The target was the quinol monooxygenase YgiN from Bacteroidota: MQSTNNISLTAEIKILPGFEKEVLASAEMVWIATRKEIGCEAFLFNMKKEEPHVIVFFEVFKSQADFDAHVGFDHTVTFINFLKGKVVGDGPSLTFLNQYKD

The starting design was a 94-residue minibinder: SPDRISIGEAIVRASFRALELGLTPANRRRLLRRFRAFYPLLADDPEERRILRRLRRRLFRAVARGDPREIRRVLREQLAFVREYDRRRARRAA

Backbone model:
Amino acid sequence: MQSTNNISLTAEIKILPGFEKEVLASAEMVWIATRKEIGCEAFLFNMKKEEPHVIVFFEVFKSQADFDAHVGFDHTVTFINFLKGKVVGDGPSLTFLNQYKD
Amino acid sequence: SPDRISIGEAIVRASFRALELGLTPANRRRLLRRFRAFYPLLADDPEERRILRRLRRRLFRAVARGDPREIRRVLREQLAFVREYDRRRARRAA
């Protein structure tokens, strides 16, 4: 079985009270744009079941270079800057993962 | 936790990797774009803004001159700044 060199991660965004509508709208825009990136294999937009103010993006990019490109695209930069003052930590918290391989 | 990083640190790590690929016109644009994204994330007070403006000016000059040694030096200072910023925010959240 061939291992993948993809980059797998979650991005967690805890929305502050009063900012839910605008942050969810902005998150939808980056979600739509990121799915069009050639290097994006998955970009799933979720909220926690019991905490719907907490966004969880599950993200897979084809390579390190594709993730690095993603963080520099205008749609990503716009989203990240929009989050300042509206979410816990002023931005997403990233957890990098190892995919289990069959 | 050690397996969790901020978006600020992720951006700096991407910038180091871009520098390793050389100073092509595309990589020069990536470095400047990433620093631009980085600056507003971490400018909480006047002293932080002053430091980041100084780093920005140094980066822009170093990229314009095609000086990878100075670019790397600025990125190291940027990384140190991000790590200290993240550490201070972790203490404030406690």

The site spanned a helical surface, a strand and nearby loops. Binder Ile5 formed a backbone hydrogen bond with target Leu94 on the strand, while the binder's first two helices covered the target's hydrophobic Phe67, Val71, Val77, Ile80 and Pro92. Around this patch, binder Arg17, Asp44 and Arg89 made salt bridges with target Asp68, Lys84 and Asp90, respectively. All structures and binding outcomes described here were computed, not measured.

Trial 1 changed arginine 4 to lysine, isoleucine 7 to phenylalanine and proline 40 to phenylalanine. The result was expected to be a much stronger binder. In helix 1, binder Phe7 kept isoleucine's contacts with target Ile80 and Pro92 and also reached Val71 and Thr76. In helix 2, binder Phe40 lay against target Val77 and Asn81, as did the neighbouring Leu41. Fuller coverage of this patch probably outweighed the loss of binder Arg4's hydrogen bonds to target Ser93 and Thr95, though no substitution was tested alone. All three were carried forward in the parent sequence.

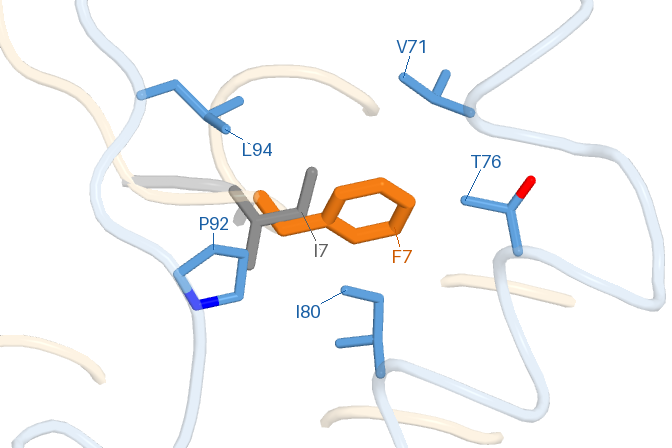
Isoleucine 7 to phenylalanine, with the old side chain in gray, the new one in orange, and target Val71, Thr76, Ile80, Pro92 and Leu94 in blue. The close-ups each come from a single predicted structure, whose polar contacts are dashed; only those that persist from model to model count as bonds in the text.

In trial 2, arginine 17 to histidine and glutamine 78 to valine gave what was expected to be a much weaker binder than the parent sequence. Binder His17, in helix 1, replaced the salt bridge to target Asp68 with a hydrogen bond and close packing. Position 78, in helix 4, made no lasting target contact in either form, yet binder Phe40 lost its hold on target Val77 and Asn81, suggesting an indirect disturbance.

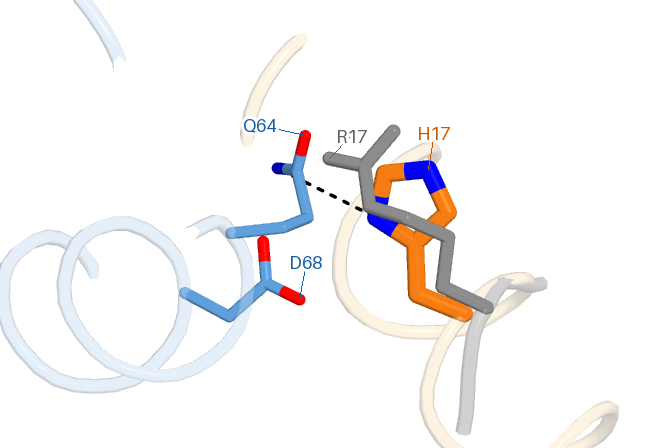
Arginine 17 to histidine, beside target Gln64 and Asp68.

Trial 3 paired arginine 17 to histidine with valine 74 to threonine, and a weaker binder was expected. Binder His17 again hydrogen-bonded to target Asp68, while binder Leu41 lost contact with target Val77. Position 74 lay away from the interface, so any effect of the more polar threonine presumably came through the binder's own fold.

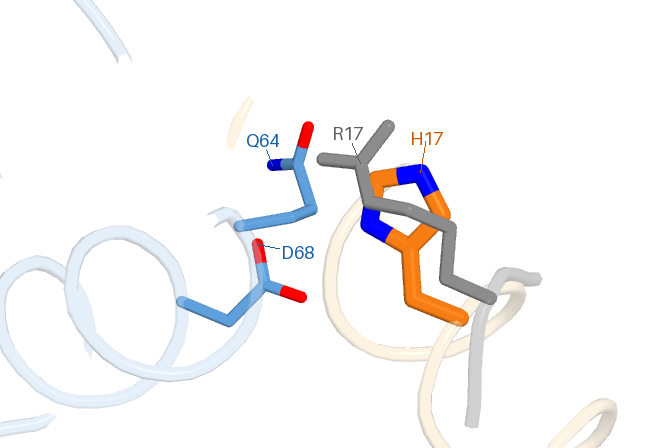
Arginine 17 to histidine, with target Gln64 and Asp68.

Glycine 8 to phenylalanine, leucine 31 to isoleucine and arginine 89 to alanine made up trial 4, which was expected to yield a much weaker binder. The variant could not be placed reliably on the target. Alanine could not supply the salt bridge to target Asp90, and a bulky ring at binder position 8 may have crowded the fold, but neither explanation was isolated.

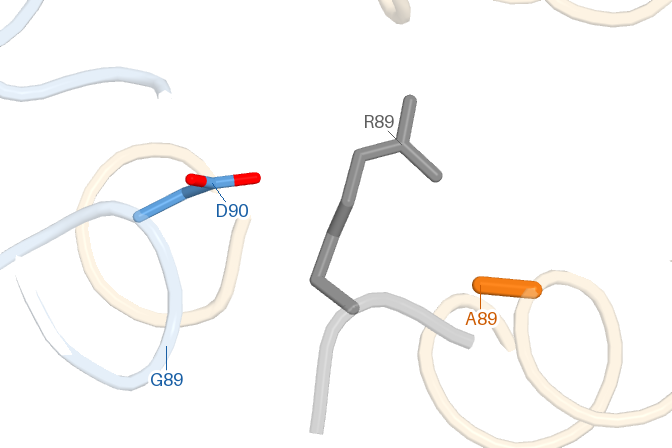
Arginine 89 to alanine near target Gly89 and Asp90, with the variant laid onto the parent's pose.

Trial 5 combined arginine 17 to histidine, arginine 34 to lysine and glutamate 77 to aspartate. Binding was expected to be about unchanged. Binder His17 hydrogen-bonded to target Gln64 and Asp68, and binder Lys34 to the backbone of that aspartate, while position 77 stayed off the interface. The new bonds may have offset the missing salt bridge. The parent sequence was kept.

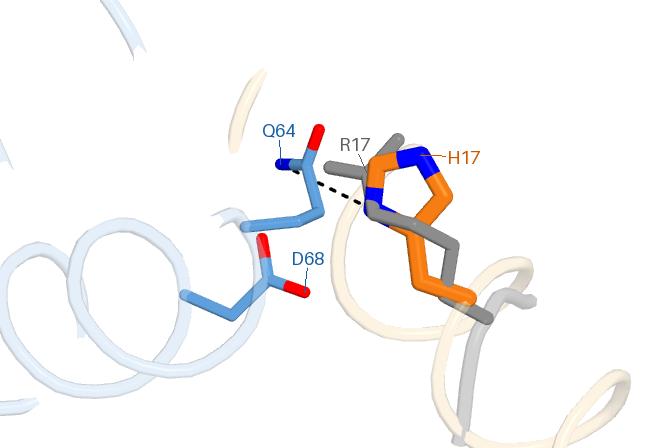
Arginine 17 to histidine, shown against target Gln64 and Asp68.

With leucine 42 to isoleucine, arginine 89 to leucine and alanine 93 to leucine, the design in trial 6 was expected to be a weaker binder. Binder Ile42 only grazed target Lys84, and binder Leu93 rested on target Val88 as alanine had. The clearest loss was the salt bridge to target Asp90, whose charge a leucine at binder position 89 could not complement.

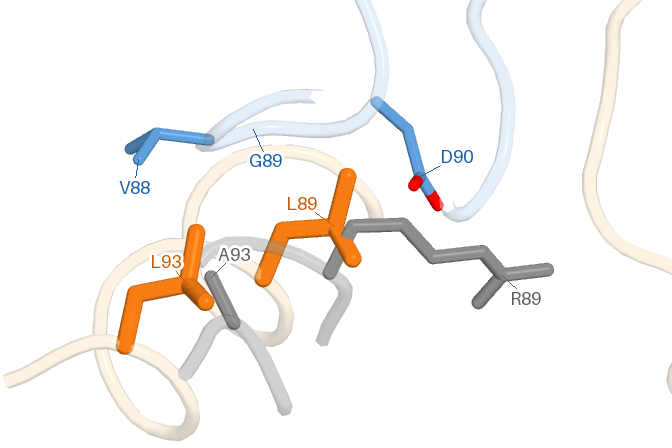
Arginine 89 to leucine and alanine 93 to leucine, near target Val88, Gly89 and Asp90.

Trial 7 changed isoleucine 5 to glutamine and tyrosine 85 to phenylalanine. A much weaker binder was expected. Binder Gln5 lost both the backbone bond to target Leu94 and the packing against Leu94 and Phe96, and binder Phe7 and Phe40 also shed contacts. Position 85 gave up only a faint touch on target Lys84. A hydrophobic side chain at binder position 5 may therefore have helped hold its backbone against the strand.

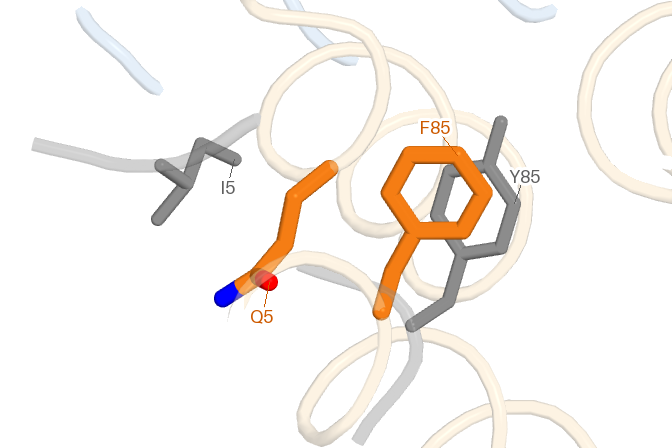
Isoleucine 5 to glutamine and tyrosine 85 to phenylalanine, with the old binder laid onto the new pose and no target residue near enough to draw.

In trial 8, arginine 17 to tyrosine and alanine 93 to proline were expected to make a much weaker binder. Binder Tyr17 lay against target Gln64, Ala65 and Asp68, but offered the aspartate neither a salt bridge nor a hydrogen bond. Binder Pro93 lost contact with target Val88, perhaps because proline distorted the end of helix 4.

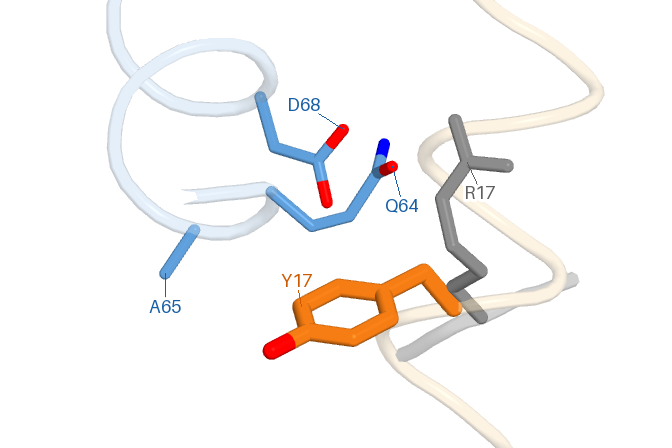
Arginine 17 to tyrosine, beside target Gln64, Ala65 and Asp68.

Trial 9 introduced alanine 14 to glycine, arginine 33 to tryptophan and leucine 41 to tyrosine. This variant was expected to be a far weaker binder. Although binder Trp33 gained a hydrogen bond to the backbone of target Gly72, binder Tyr41 lost leucine's contacts with target Val77 and Asn81. Binder Gly14 scarcely reached target Asp68 and may also have loosened helix 1, since glycine is a poor helix former.

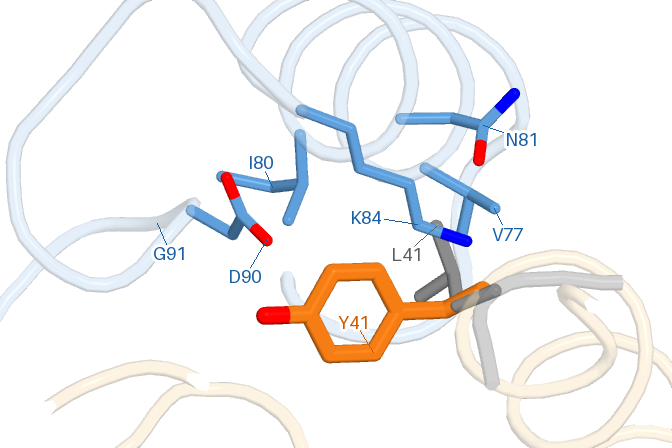
Leucine 41 to tyrosine, among target residues including Val77, Ile80, Asn81 and Lys84.

Isoleucine 5 to serine, arginine 17 to histidine and alanine 37 to asparagine came together in trial 10, with a much weaker binder expected. No dependable bound arrangement emerged, so the new contacts were unknown. In the parent sequence, Ile5 had covered target Leu94 and Phe96, and Ala37 had met target Val77. Polar replacements plausibly suited those surfaces poorly.

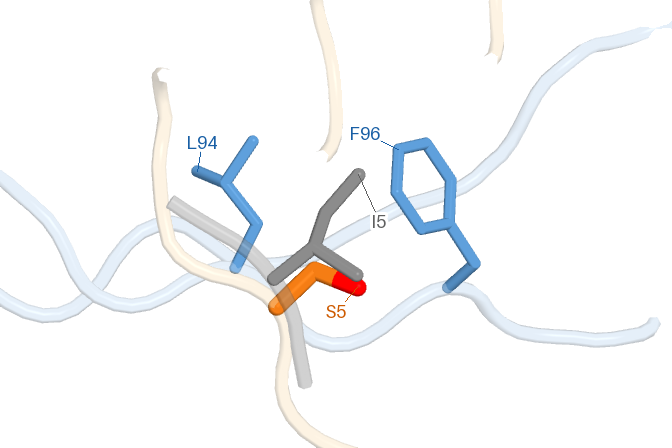
Isoleucine 5 to serine, with target Leu94 and Phe96.

Trial 11 changed aspartate 3 to arginine, phenylalanine 7 to tyrosine and arginine 34 to glutamine, and was expected to produce a much weaker binder. Binder Tyr7 kept the ring's contacts and added a hydrogen bond to the backbone of target Val71. Binder Gln34 only brushed target Asp68, and position 3 remained peripheral. Burying a hydroxyl may have carried a cost, but the contacts did not explain so large a drop.

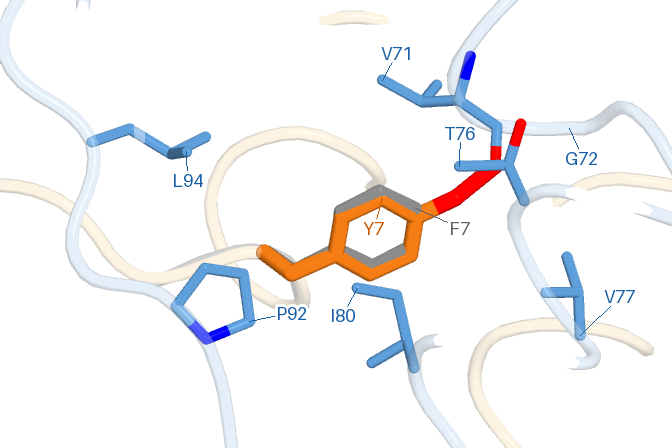
Phenylalanine 7 to tyrosine, among target residues including Val71, Thr76, Ile80 and Pro92.

The substitutions in trial 12 were aspartate 3 to asparagine and arginine 17 to lysine. The design was expected to be a much weaker binder. Binder Asn3 skimmed the target strand as aspartate had, but binder Ile5 lost its packing against target Leu94. Binder Lys17 made no salt bridge to target Asp68, suggesting that geometry mattered there and positive charge alone was insufficient.

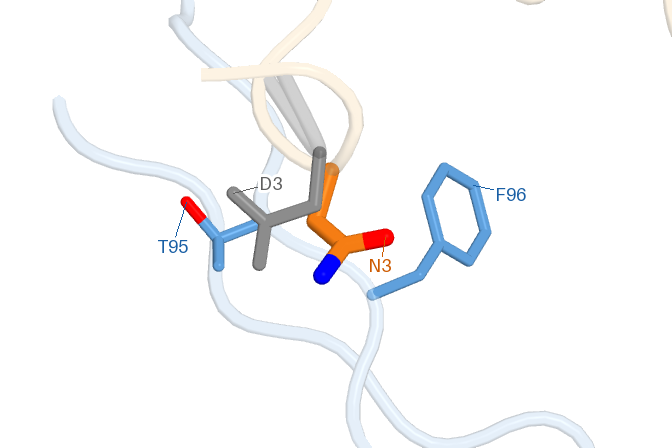
Aspartate 3 to asparagine, near target Thr95 and Phe96.

For trial 13, serine 6 to isoleucine and alanine 94 to methionine, the expectation was a weaker binder. The binder shifted, with its Ile6 settling on target Phe96 and its Asp3 engaging the strand, while its Ile5 lost both its packing and its backbone bond to target Leu94. Binder Met94 found no lasting partner. The new strand contacts apparently did not repay the loss of the old ones.

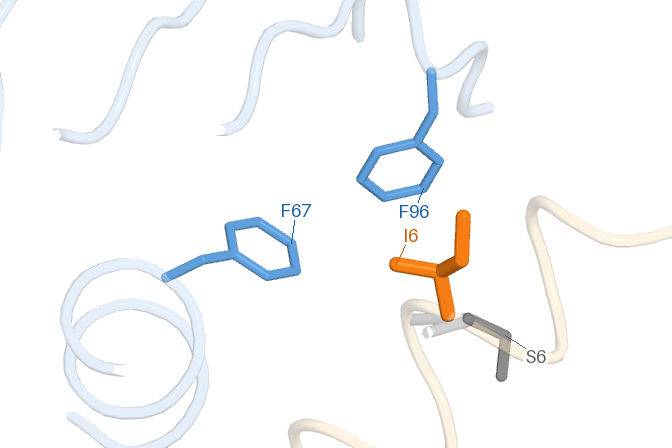
Serine 6 to isoleucine near target Phe67 and Phe96, with the old binder laid onto the new pose.

Trial 14 combined phenylalanine 7 to tyrosine, phenylalanine 40 to methionine and arginine 89 to tyrosine. It was expected to give a weaker binder. Binder Tyr7 again bonded to the backbone of target Val71. Binder Met40 gained a backbone hydrogen bond with target Lys84 but lost the packing against Val77 and Asn81, and binder Tyr89 touched target Asp90 without pairing its charge. Either loss could have contributed.

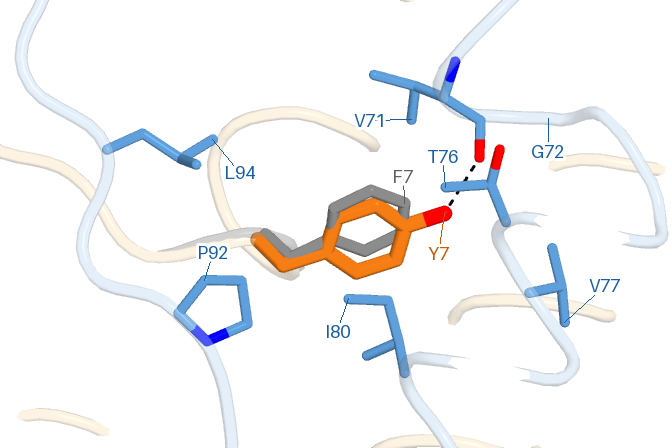
Phenylalanine 7 to tyrosine, with target residues including Val71, Gly72, Thr76 and Ile80.

In trial 15, alanine 14 to leucine, arginine 17 to glutamate and arginine 34 to glutamine yielded what was expected to be a much weaker binder. Binder Leu14 reached target Phe67 and Val71, and binder Gln34 hydrogen-bonded to target Asp68. However, binder Glu17, though bonded to target Gln64, removed the salt bridge and probably brought an unfavorable negative charge near Asp68. Binder Ile5 also lost packing against target Leu94.

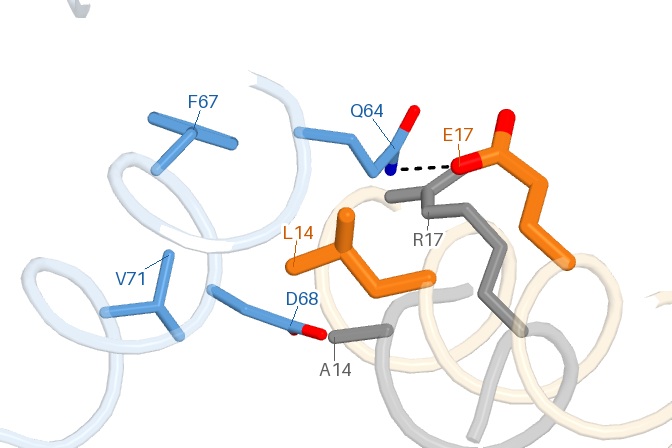
Alanine 14 to leucine and arginine 17 to glutamate, beside target Gln64, Phe67, Asp68 and Val71.

Trial 16 paired arginine 17 to histidine with leucine 42 to phenylalanine. A stronger binder was expected, and both substitutions were kept. Binder His17 sat against target Gln64 and Asp68 and hydrogen-bonded to the latter, while binder Phe42 only grazed target Lys84. Since histidine had made the same contacts in variants that fared worse, these did not explain the gain. Phe42 may have steadied helix 2, but it was never tested alone.

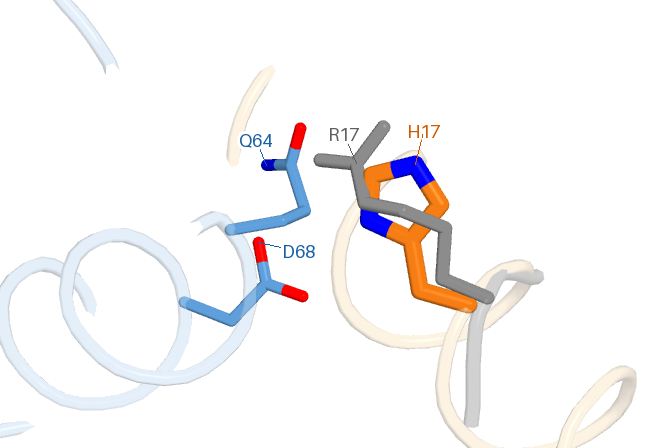
Arginine 17 to histidine, next to target Gln64 and Asp68.

The best design came from trial 16 and carried Lys4, Phe7, His17, Phe40 and Phe42. It was expected to be a much stronger binder than the starting design: SPDKISFGEAIVRASFHALELGLTPANRRRLLRRFRAFYFLFADDPEERRILRRLRRRLFRAVARGDPREIRRVLREQLAFVREYDRRRARRAA

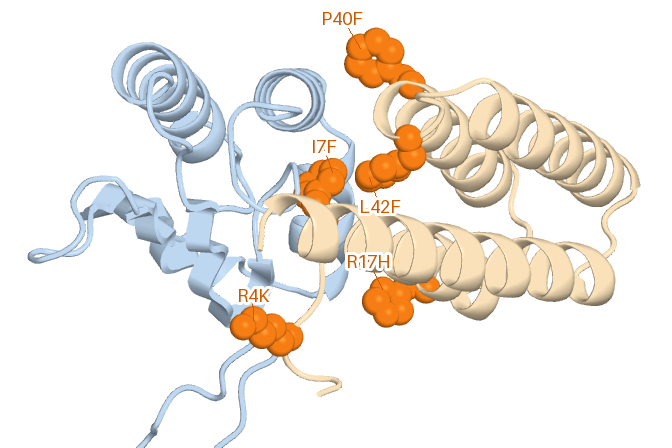
The final complex, with the target in pale blue, the binder in pale orange and the side chains that differ from the start as orange spheres.

Taken together, the predictions favored broad hydrophobic coverage with polar partners at its edges. On the binder, that meant Ile5 against target Leu94 and Phe96 with its backbone bond intact, Phe7 among target Val71, Thr76, Ile80 and Pro92, and Phe40 and Leu41 over target Val77 and Asn81. Small alanines at binder positions 10, 14 and 37 completed the surface. At the edges, they favored arginine or histidine at binder position 17 to bond with target Asp68, and the best design kept an acidic Asp44 opposite target Lys84 and basic Arg89 and Arg92 opposite target Asp90.

The predictions disfavored variants with polar residues at binder position 5, tyrosine at 7 or 41, lysine, tyrosine or glutamate at 17, or an uncharged residue at 89, although each of these came with other substitutions. Added contacts generally did not help when the strand anchor or the hydrophobic packing was lost along the way.